# Fitting a minibinder to a Rhodobacterales exonuclease domain-containing protein

The surface in question is a patch where helices, strands and loops meet, with several leucines, a cysteine and a tryptophan lying among charged side chains. It belongs to an exonuclease domain-containing protein from Rhodobacterales, and a 66-residue minibinder covers it with three strands and a loop.

Target sequence: MTDLVFIDLEASSLSEDSWPIELGICWLDEREKLRTGSKLIKPHPSWPSSAWSDASQKIHRITLAELENADDATDVAKWAFEVLADALLVSDAVDFDQRWLNRLMDTTSSSRSLKLISVQEAARQCFSSDAMSMFFRAYARGHSTHRAADDALRVGQAWRAALRKERRALAKN

Starting binder: EIFLQKVTEEQLEELSAALDALRRRNSGLRYRVIDQDGVIILHVRVDDDPALAREVDDIIRRIMSQ

The predicted pose of the binder on its target:
């Protein structure tokens, strides 16, 4: 059972009618090792093809052909709910990621939702100012590959650095 | 709605007692404890119920201010 998960989504475009194409997750296991997983998402028939952007494709480098061979959106949504429903879900781009995650979850026949919190809010609630500084320094040293698992991993790496800083501060007191 | 709070073990003891009492009357309340090797984080989830969310917020504020 995973209690804290870092999430990133890639999407067809940045427009209001865009849809998710990749879901990536990262978590710390019981030995503080960073683990990742990802799923490409076959476009759901209800999602507008006009929301596919060539500019976005140049960034994430995922082709429509790859997505046609991916898991059905409904199956990805069911899987996401099974593994994430009870966890604290954290994102570095919550406004976009929440919208895309909601669109994914809406492909199921039930009222399922997965609520995200921003990593900035989560870090503010959980870390001292020194650990917060460590988070942002570690985050800045990473860079986005624009692939969901790697981008979730970047957040997870920064969180682990901040956690270790916070733990050292608690030990001295 | 989601509430996060870094807590001490003493604060967690008081918070869990208060939240357990509230949960007995409110099925839309769940909470979990995230313990990352001594960094203890209370994670509270309230289903779509603004009045319950206010009660949870009030409990957290009261205990954290002690």
């Amino acid at each position: 059972m995973t209690d804290l998960v870092f999430i990133d989504l890639e999407a067809s475009s940045l427009s209001e009618d865009s849809w998710p194409i990749e879901l990536g997750i990262c978590w710390l296991d019981e030995r503080e090792k960073l683990r990742t997983g990802s799923k490409l998402i076959k476009p759901h028939p209800s999602w507008p093809s006009s929301a596919w952007s060539d500019a976005s494709q140049k960034i994430h480098r995922i082709t429509l052909a790859e997505l046609e061979n991916a898991d059905d959106a409904t199956d990805v949504a069911k899987w996401a709910f099974e593994v994430l429903a009870d966890a604290l879900l954290v994102s570095d781009a919550v406004d976009f990621d929440q919208r895309w995650l909601n669109r994914l979850m809406d492909t199921t026949s039930s009222s399922r939702s997965l609520k995200l919190i921003s990593v900035q809010e989560a870090a503010r609630q959980c870390f001292s100012s020194d650990a917060m500084s460590m988070f942002f320094r570690a985050y800045a040293r990473g860079h986005s590959t624009h692939r969901a698992a790697d981008d979730a991993l970047r957040v997870g790496q920064a969180w682990r650095a901040a956690l270790r800083k916070e733990r050292r501060a608690l030990a001295k007191n | 709605e989601i509430f996060l709070q870094k807590v001490t073990e003493e604060q967690l003891e008081e918070l869990s007692a208060a939240l357990d009492a509230l949960r007995r009357r409110n099925s839309g309340l769940r909470y979990r404890v995230i313990d990352q090797d001594g960094v203890i984080i209370l994670h509270v989830r309230v289903d779509d119920d603004p009045a319950l969310a206010r009660e949870v917020d009030d409990i957290i504020r009261r205990i954290m201010s002690q």

Every structure here is computed, as is the direction of every change in binding, and none has been checked by measurement. Each design adds mutations to the template, meaning the best binder so far, and is compared with it.

## H43R

H43R is computed to be unfavorable. In the template, H43 on the binder's third strand rests against target L88. With arginine, no reliable binding pose emerges, so there are no new contacts to inspect. A long, charged side chain may be a poorer partner for leucine than a compact ring.

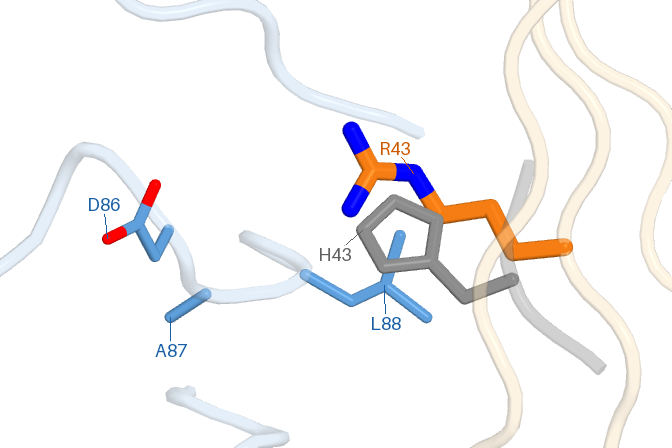
H43R beside target D86, A87 and L88, with the old side chain in gray, the new one in orange and target residues in blue. Each close-up shows one of several predicted models, with close polar atoms joined by dashes; some don't hold up in repeat predictions, and the text doesn't count them.

## L4K

L4K is inferior by the score. The binder's L4, on the first strand, nestles against target L88, A122 and Q125. The lysine variant cannot be placed with confidence, plausibly because this largely nonpolar spot offers little to compensate a charge.

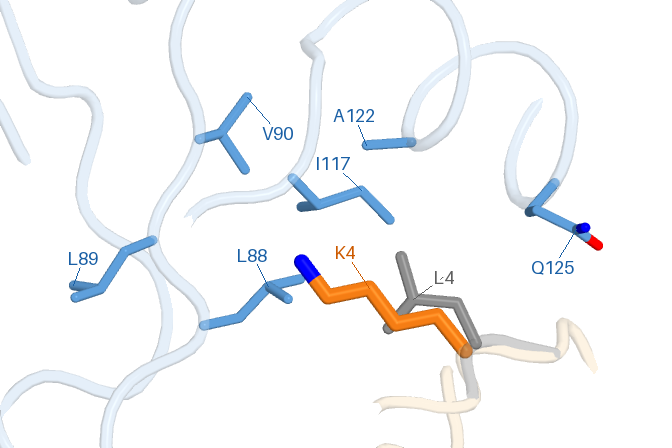
L4K laid onto the template's pose, near target L88, I117, A122 and Q125.

## D37L

D37L is computed to be strongly favorable. The binder's D37, in the loop between the second and third strands, forms a salt bridge and a backbone hydrogen bond with target R167, but also sits near the negative charge of target E32.

Leucine gives up those bonds and lies against target L28, E32, L163 and R167. Elsewhere, binder K6, R32 and Q36 gain packing with target E166, D3 and L4, respectively. Relieving repulsion and covering two leucines appears to be worth more than the salt bridge. D37L joins the template.

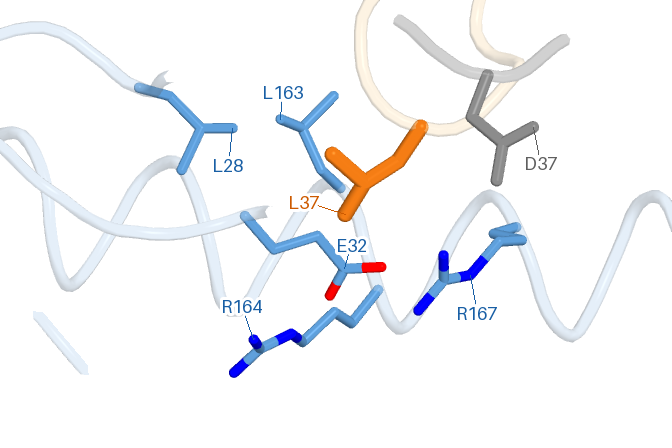
D37L among target L28, E32, L163 and R167.

## Q36Y

By the score, Q36Y is far inferior. Q36, on the binder's second strand, touches target L4 and L163 and hydrogen-bonds to W159. Tyrosine yields no dependable pose. Its rigid ring probably cannot reproduce the way a slender glutamine fits beside the leucines while reaching the tryptophan.

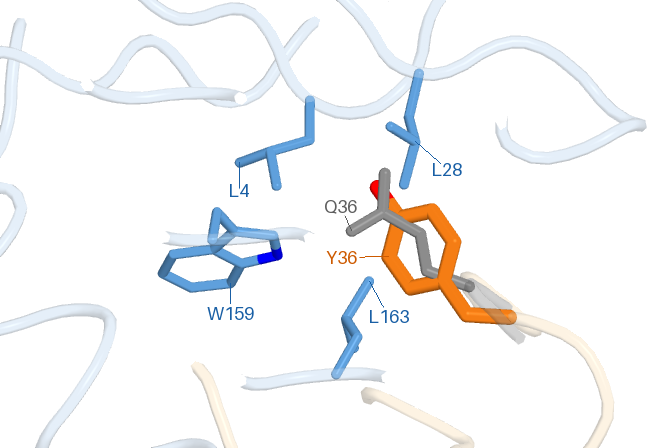
Q36Y with target L4, L28, W159 and L163.

## E13R+S27P

E13R+S27P leaves the score essentially level. Binder position 13 is in the first helix and position 27 is in a loop, and neither keeps steady contact with the target before or after. That may be why a charge reversal and a backbone-stiffening proline together matter so little. Neither is kept.

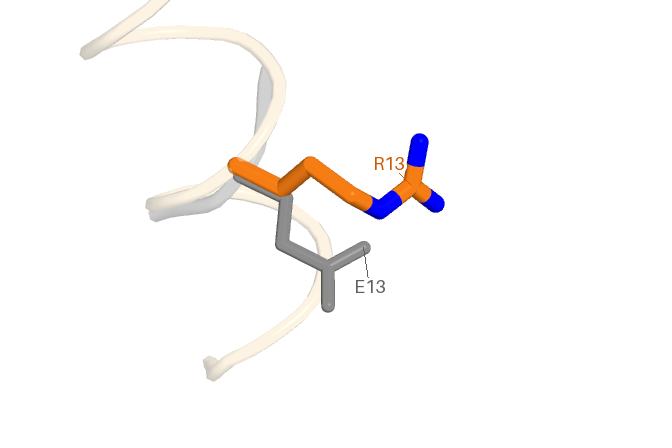
E13R, with no target residue near enough to draw.

## Q36I+R45M

The pair Q36I+R45M is computed to be strongly unfavorable. In the template, Q36 hydrogen-bonds to target W159, and R45, on the third strand, to the backbone of target A85. Nonpolar replacements are ill suited to either job. The variant's pose is uncertain, however, and the two effects cannot be separated.

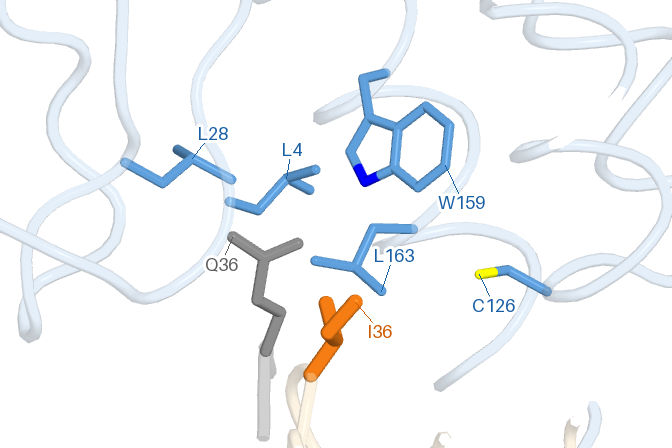
Q36I near target L4, L28, W159 and L163.

## I2Q+L4M

I2Q+L4M, both on the binder's first strand, is superior by the score. Where I2 simply leans on target K115, Q2 hydrogen-bonds to that residue's backbone and touches target I117. Binder M4 retains the leucine's contacts with target L88, I117, A122 and Q125, but drops one with C126.

Binder R32 also loses packing with target D86, as does binder L37 with target R167. The new hydrogen bond may outweigh these losses, though neither mutation is tested alone. Both carry forward.

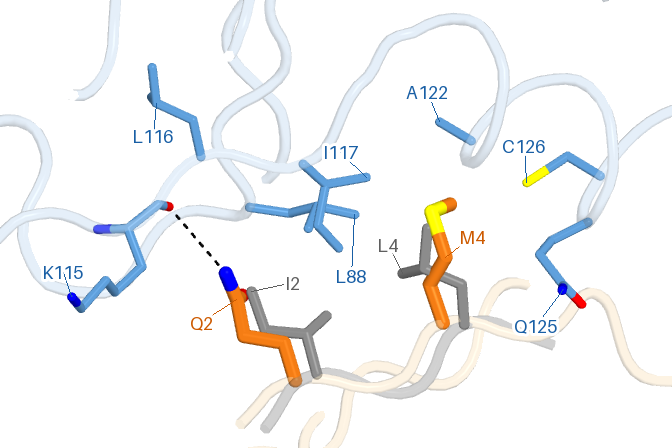
I2Q+L4M alongside target L88, K115, I117, A122 and Q125.

## M4V+R32A

M4V+R32A is computed to be favorable. The shorter V4 still reaches target L88 and I117, but no longer A122 or Q125. On the binder's second strand, R32 has a salt bridge with target D3 and a hydrogen bond to the backbone of target D86, whereas alanine makes no lasting contact.

These losses do not explain the improvement. Valine's general preference for strands could contribute, but that is conjecture. Both mutations enter the template.

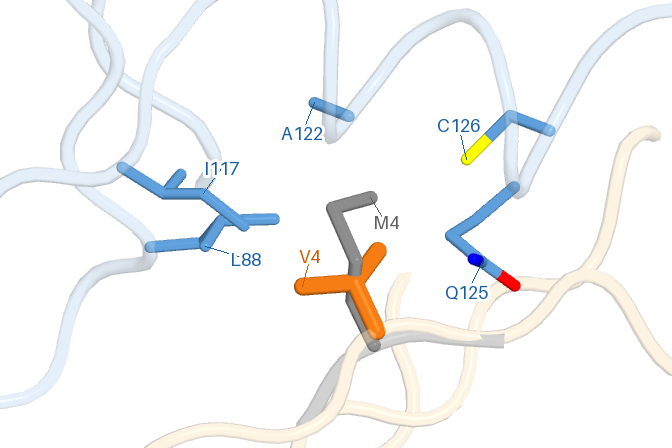
M4V with target L88, I117, A122 and Q125.

## V39S+R45I

V39S+R45I comes out far inferior by the score. On the binder's third strand, V39 lies against target L163 and E166, while serine only grazes L163. Binder R45 by now has a salt bridge with target D86 as well as its bond to the A85 backbone, and isoleucine keeps neither. The design makes a greasy contact polar and a charged contact greasy, and either mismatch could be costly.

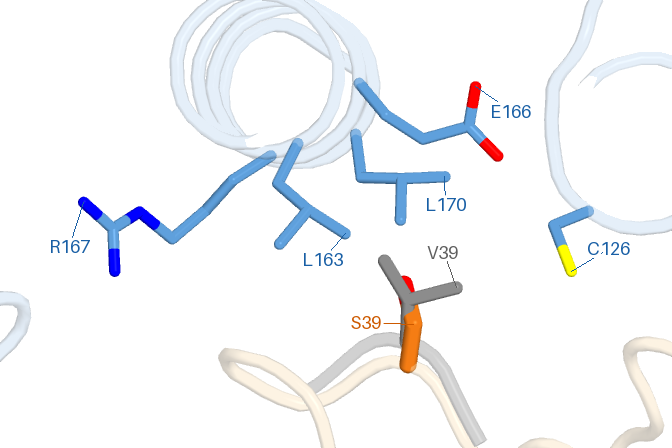
V39S near target L163, E166, R167 and L170.

## V4H+I41Y

Together, V4H+I41Y are computed to be highly unfavorable. The template's V4 meets target L88 and I117, and its third-strand I41 meets target C126. No trustworthy pose is found for the variant. Larger, partly polar rings may fit poorly against these nonpolar partners, though either mutation could be responsible.

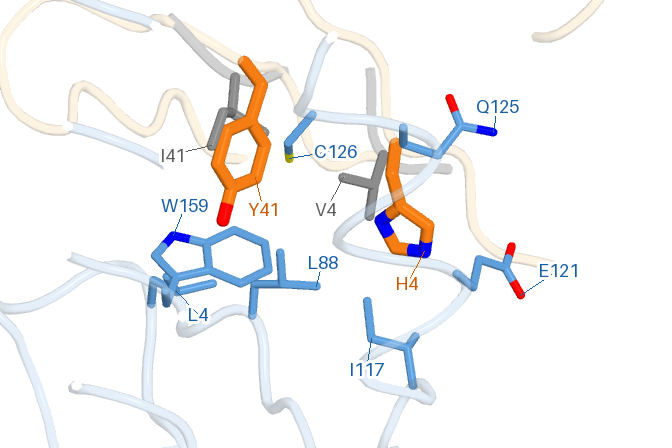
V4H+I41Y amid target L88, I117, Q125, C126 and W159.

## H43A

The H43A design is inferior by the score. Alanine loses the histidine's contact with target L88. Binder Q2 also loses its hydrogen bond to target K115, and binder R45 its salt bridge with target D86. Since only one residue changes, this suggests that the ring helps hold other parts of the interface in place.

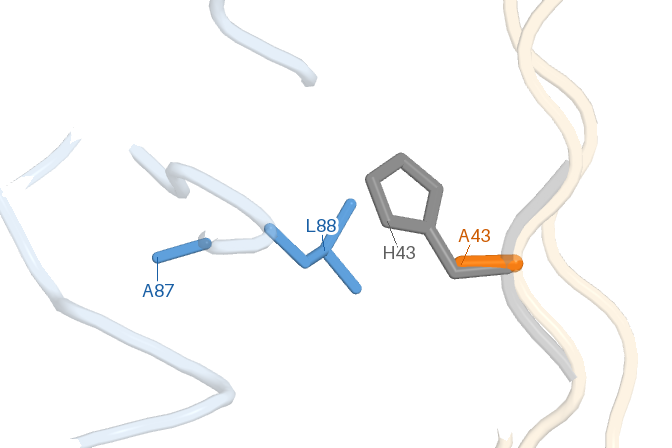
H43A next to target A87 and L88.

## Q2Y+I41Y

Q2Y+I41Y is computed to be unfavorable by a wide margin. Binder Y2 trades the hydrogen bond to target K115 for packing against K115 and I117. Y41 stays on target C126 and adds a hydrogen bond to its backbone.

The surroundings rearrange. Binder V4 gains a backbone hydrogen bond to target Q125 but leaves I117, and binder V39 reaches target R167 and L170. Meanwhile, binder K6 loses its backbone-to-backbone bond with target Q125 and its contact with C126. The new contacts apparently fail to repay the ones they displace.

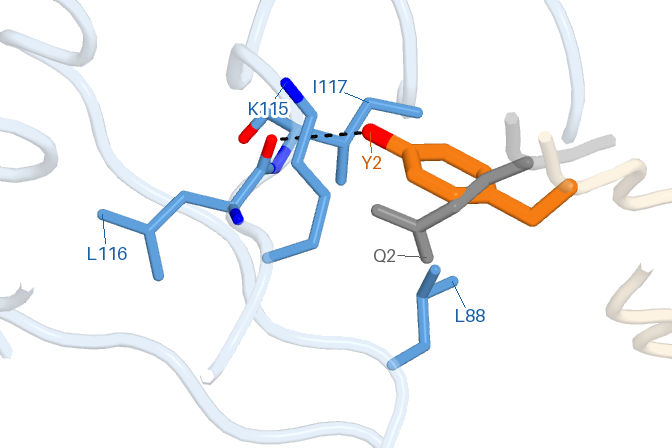
Q2Y beside target L88, K115, L116 and I117.

## Q36Y+H43L

By the score, Q36Y+H43L is greatly inferior. Binder Y36 touches target L28 and L163 and makes a backbone hydrogen bond to R167, but the bond to W159 is gone. Binder L43 contacts target T2 and L88.

Despite gains elsewhere with target A122 and R167, binder Q2 loses its bond to target K115, while V4 and I34 part from target I117 and L88, respectively. Q36Y alone fares badly on an earlier template and may account for this result, leaving the effect of H43L unclear.

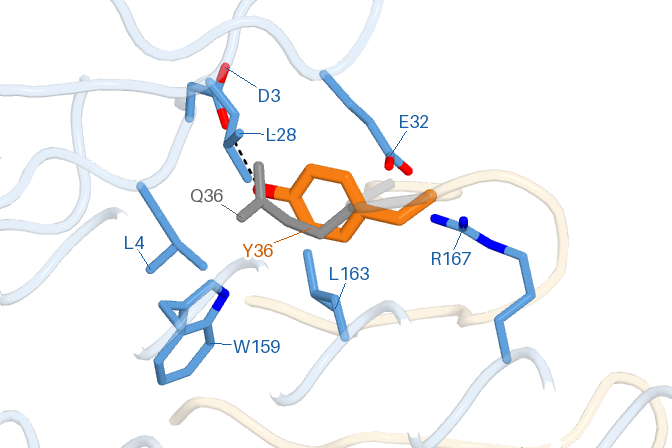
Q36Y surrounded by target L4, L28, W159, L163 and R167.

## Q2G+R45S

Q2G+R45S is computed to be unfavorable. Binder G2 merely brushes target I117 and lacks glutamine's bond to the K115 backbone. S45 appears too short to replace arginine at target A85 and D86, and has no charge for a salt bridge. Polar links vanish at both positions, so neither mutation can be singled out.

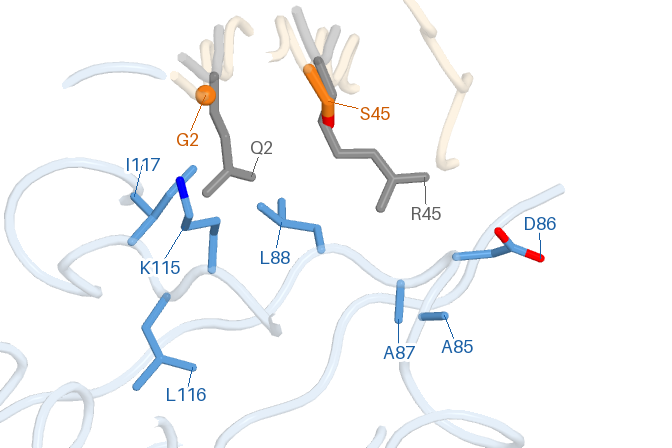
Q2G+R45S with target A85, D86, K115 and I117.

## Q2M+I41V

The score places Q2M+I41V as inferior to the template. Binder M2 touches target K115 without hydrogen-bonding to it, and V41 still meets target C126 with one carbon fewer than isoleucine. The missing bond, looser packing or both could explain the decline.

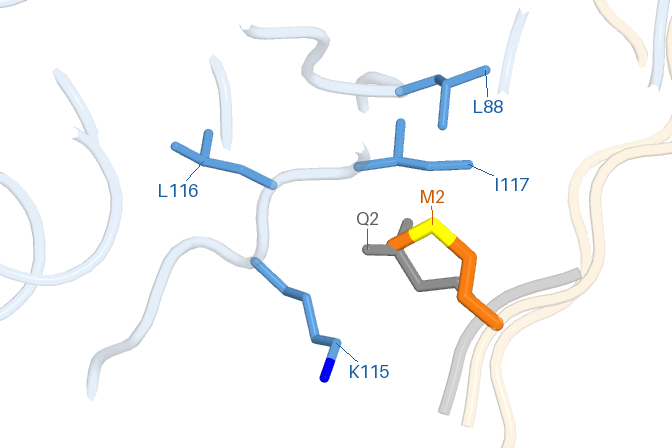
Q2M near target L88, K115, L116 and I117.

## H43G

H43G is computed to be strongly unfavorable. The contact with target L88 disappears, the binder shifts, and its R45 loses the salt bridge with target D86. Glycine does worse than alanine here, perhaps because it makes the strand more flexible as well as removing the ring.

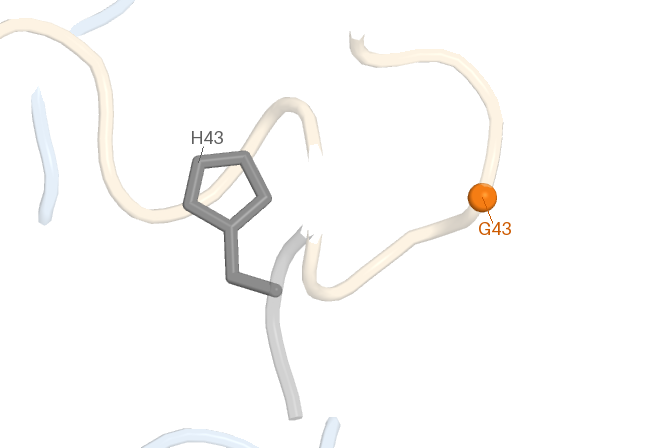
H43G with the old binder laid onto the new pose and no target residue close enough to draw.

## The resulting binder

The best design of the series carries I2Q+L4V+R32A+D37L. It is far superior to the start by the score, and its interface is predicted with confidence.

Final sequence: EQFVQKVTEEQLEELSAALDALRRRNSGLRYAVIDQLGVIILHVRVDDDPALAREVDDIIRRIMSQ

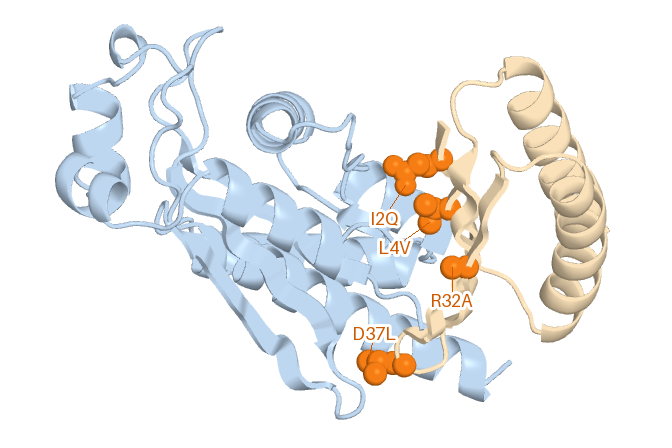
The whole final complex, with the target in pale blue, the binder in pale orange and side chains that differ from the start as orange spheres.

## What this target wants

The predictions favor a binder with a mostly nonpolar center of moderately sized side chains. V4, I34 and the H43 ring gather around target L88, I41 covers target C126, and L37 and V39 meet target L163. The clearest single preference is for leucine over aspartate at binder position 37, beside target E32.

They also favor well-placed polar groups: glutamine at binder position 2 for the target's K115 backbone, glutamine at 36 for W159, lysine at 6 for E166, and arginine at 45 for A85 and D86. Support for positions 2, 39, 41 and 45 comes from paired mutations, while K6 and I34 are never varied. Position 32 can do without its salt bridge, at least alongside V4.

The computed results argue against lysine at binder position 4, tyrosine at 36, and arginine, alanine or glycine at 43. More tentatively, they discourage bulky rings at 2, 4 and 41, serine at 39, and giving up the arginine at 45.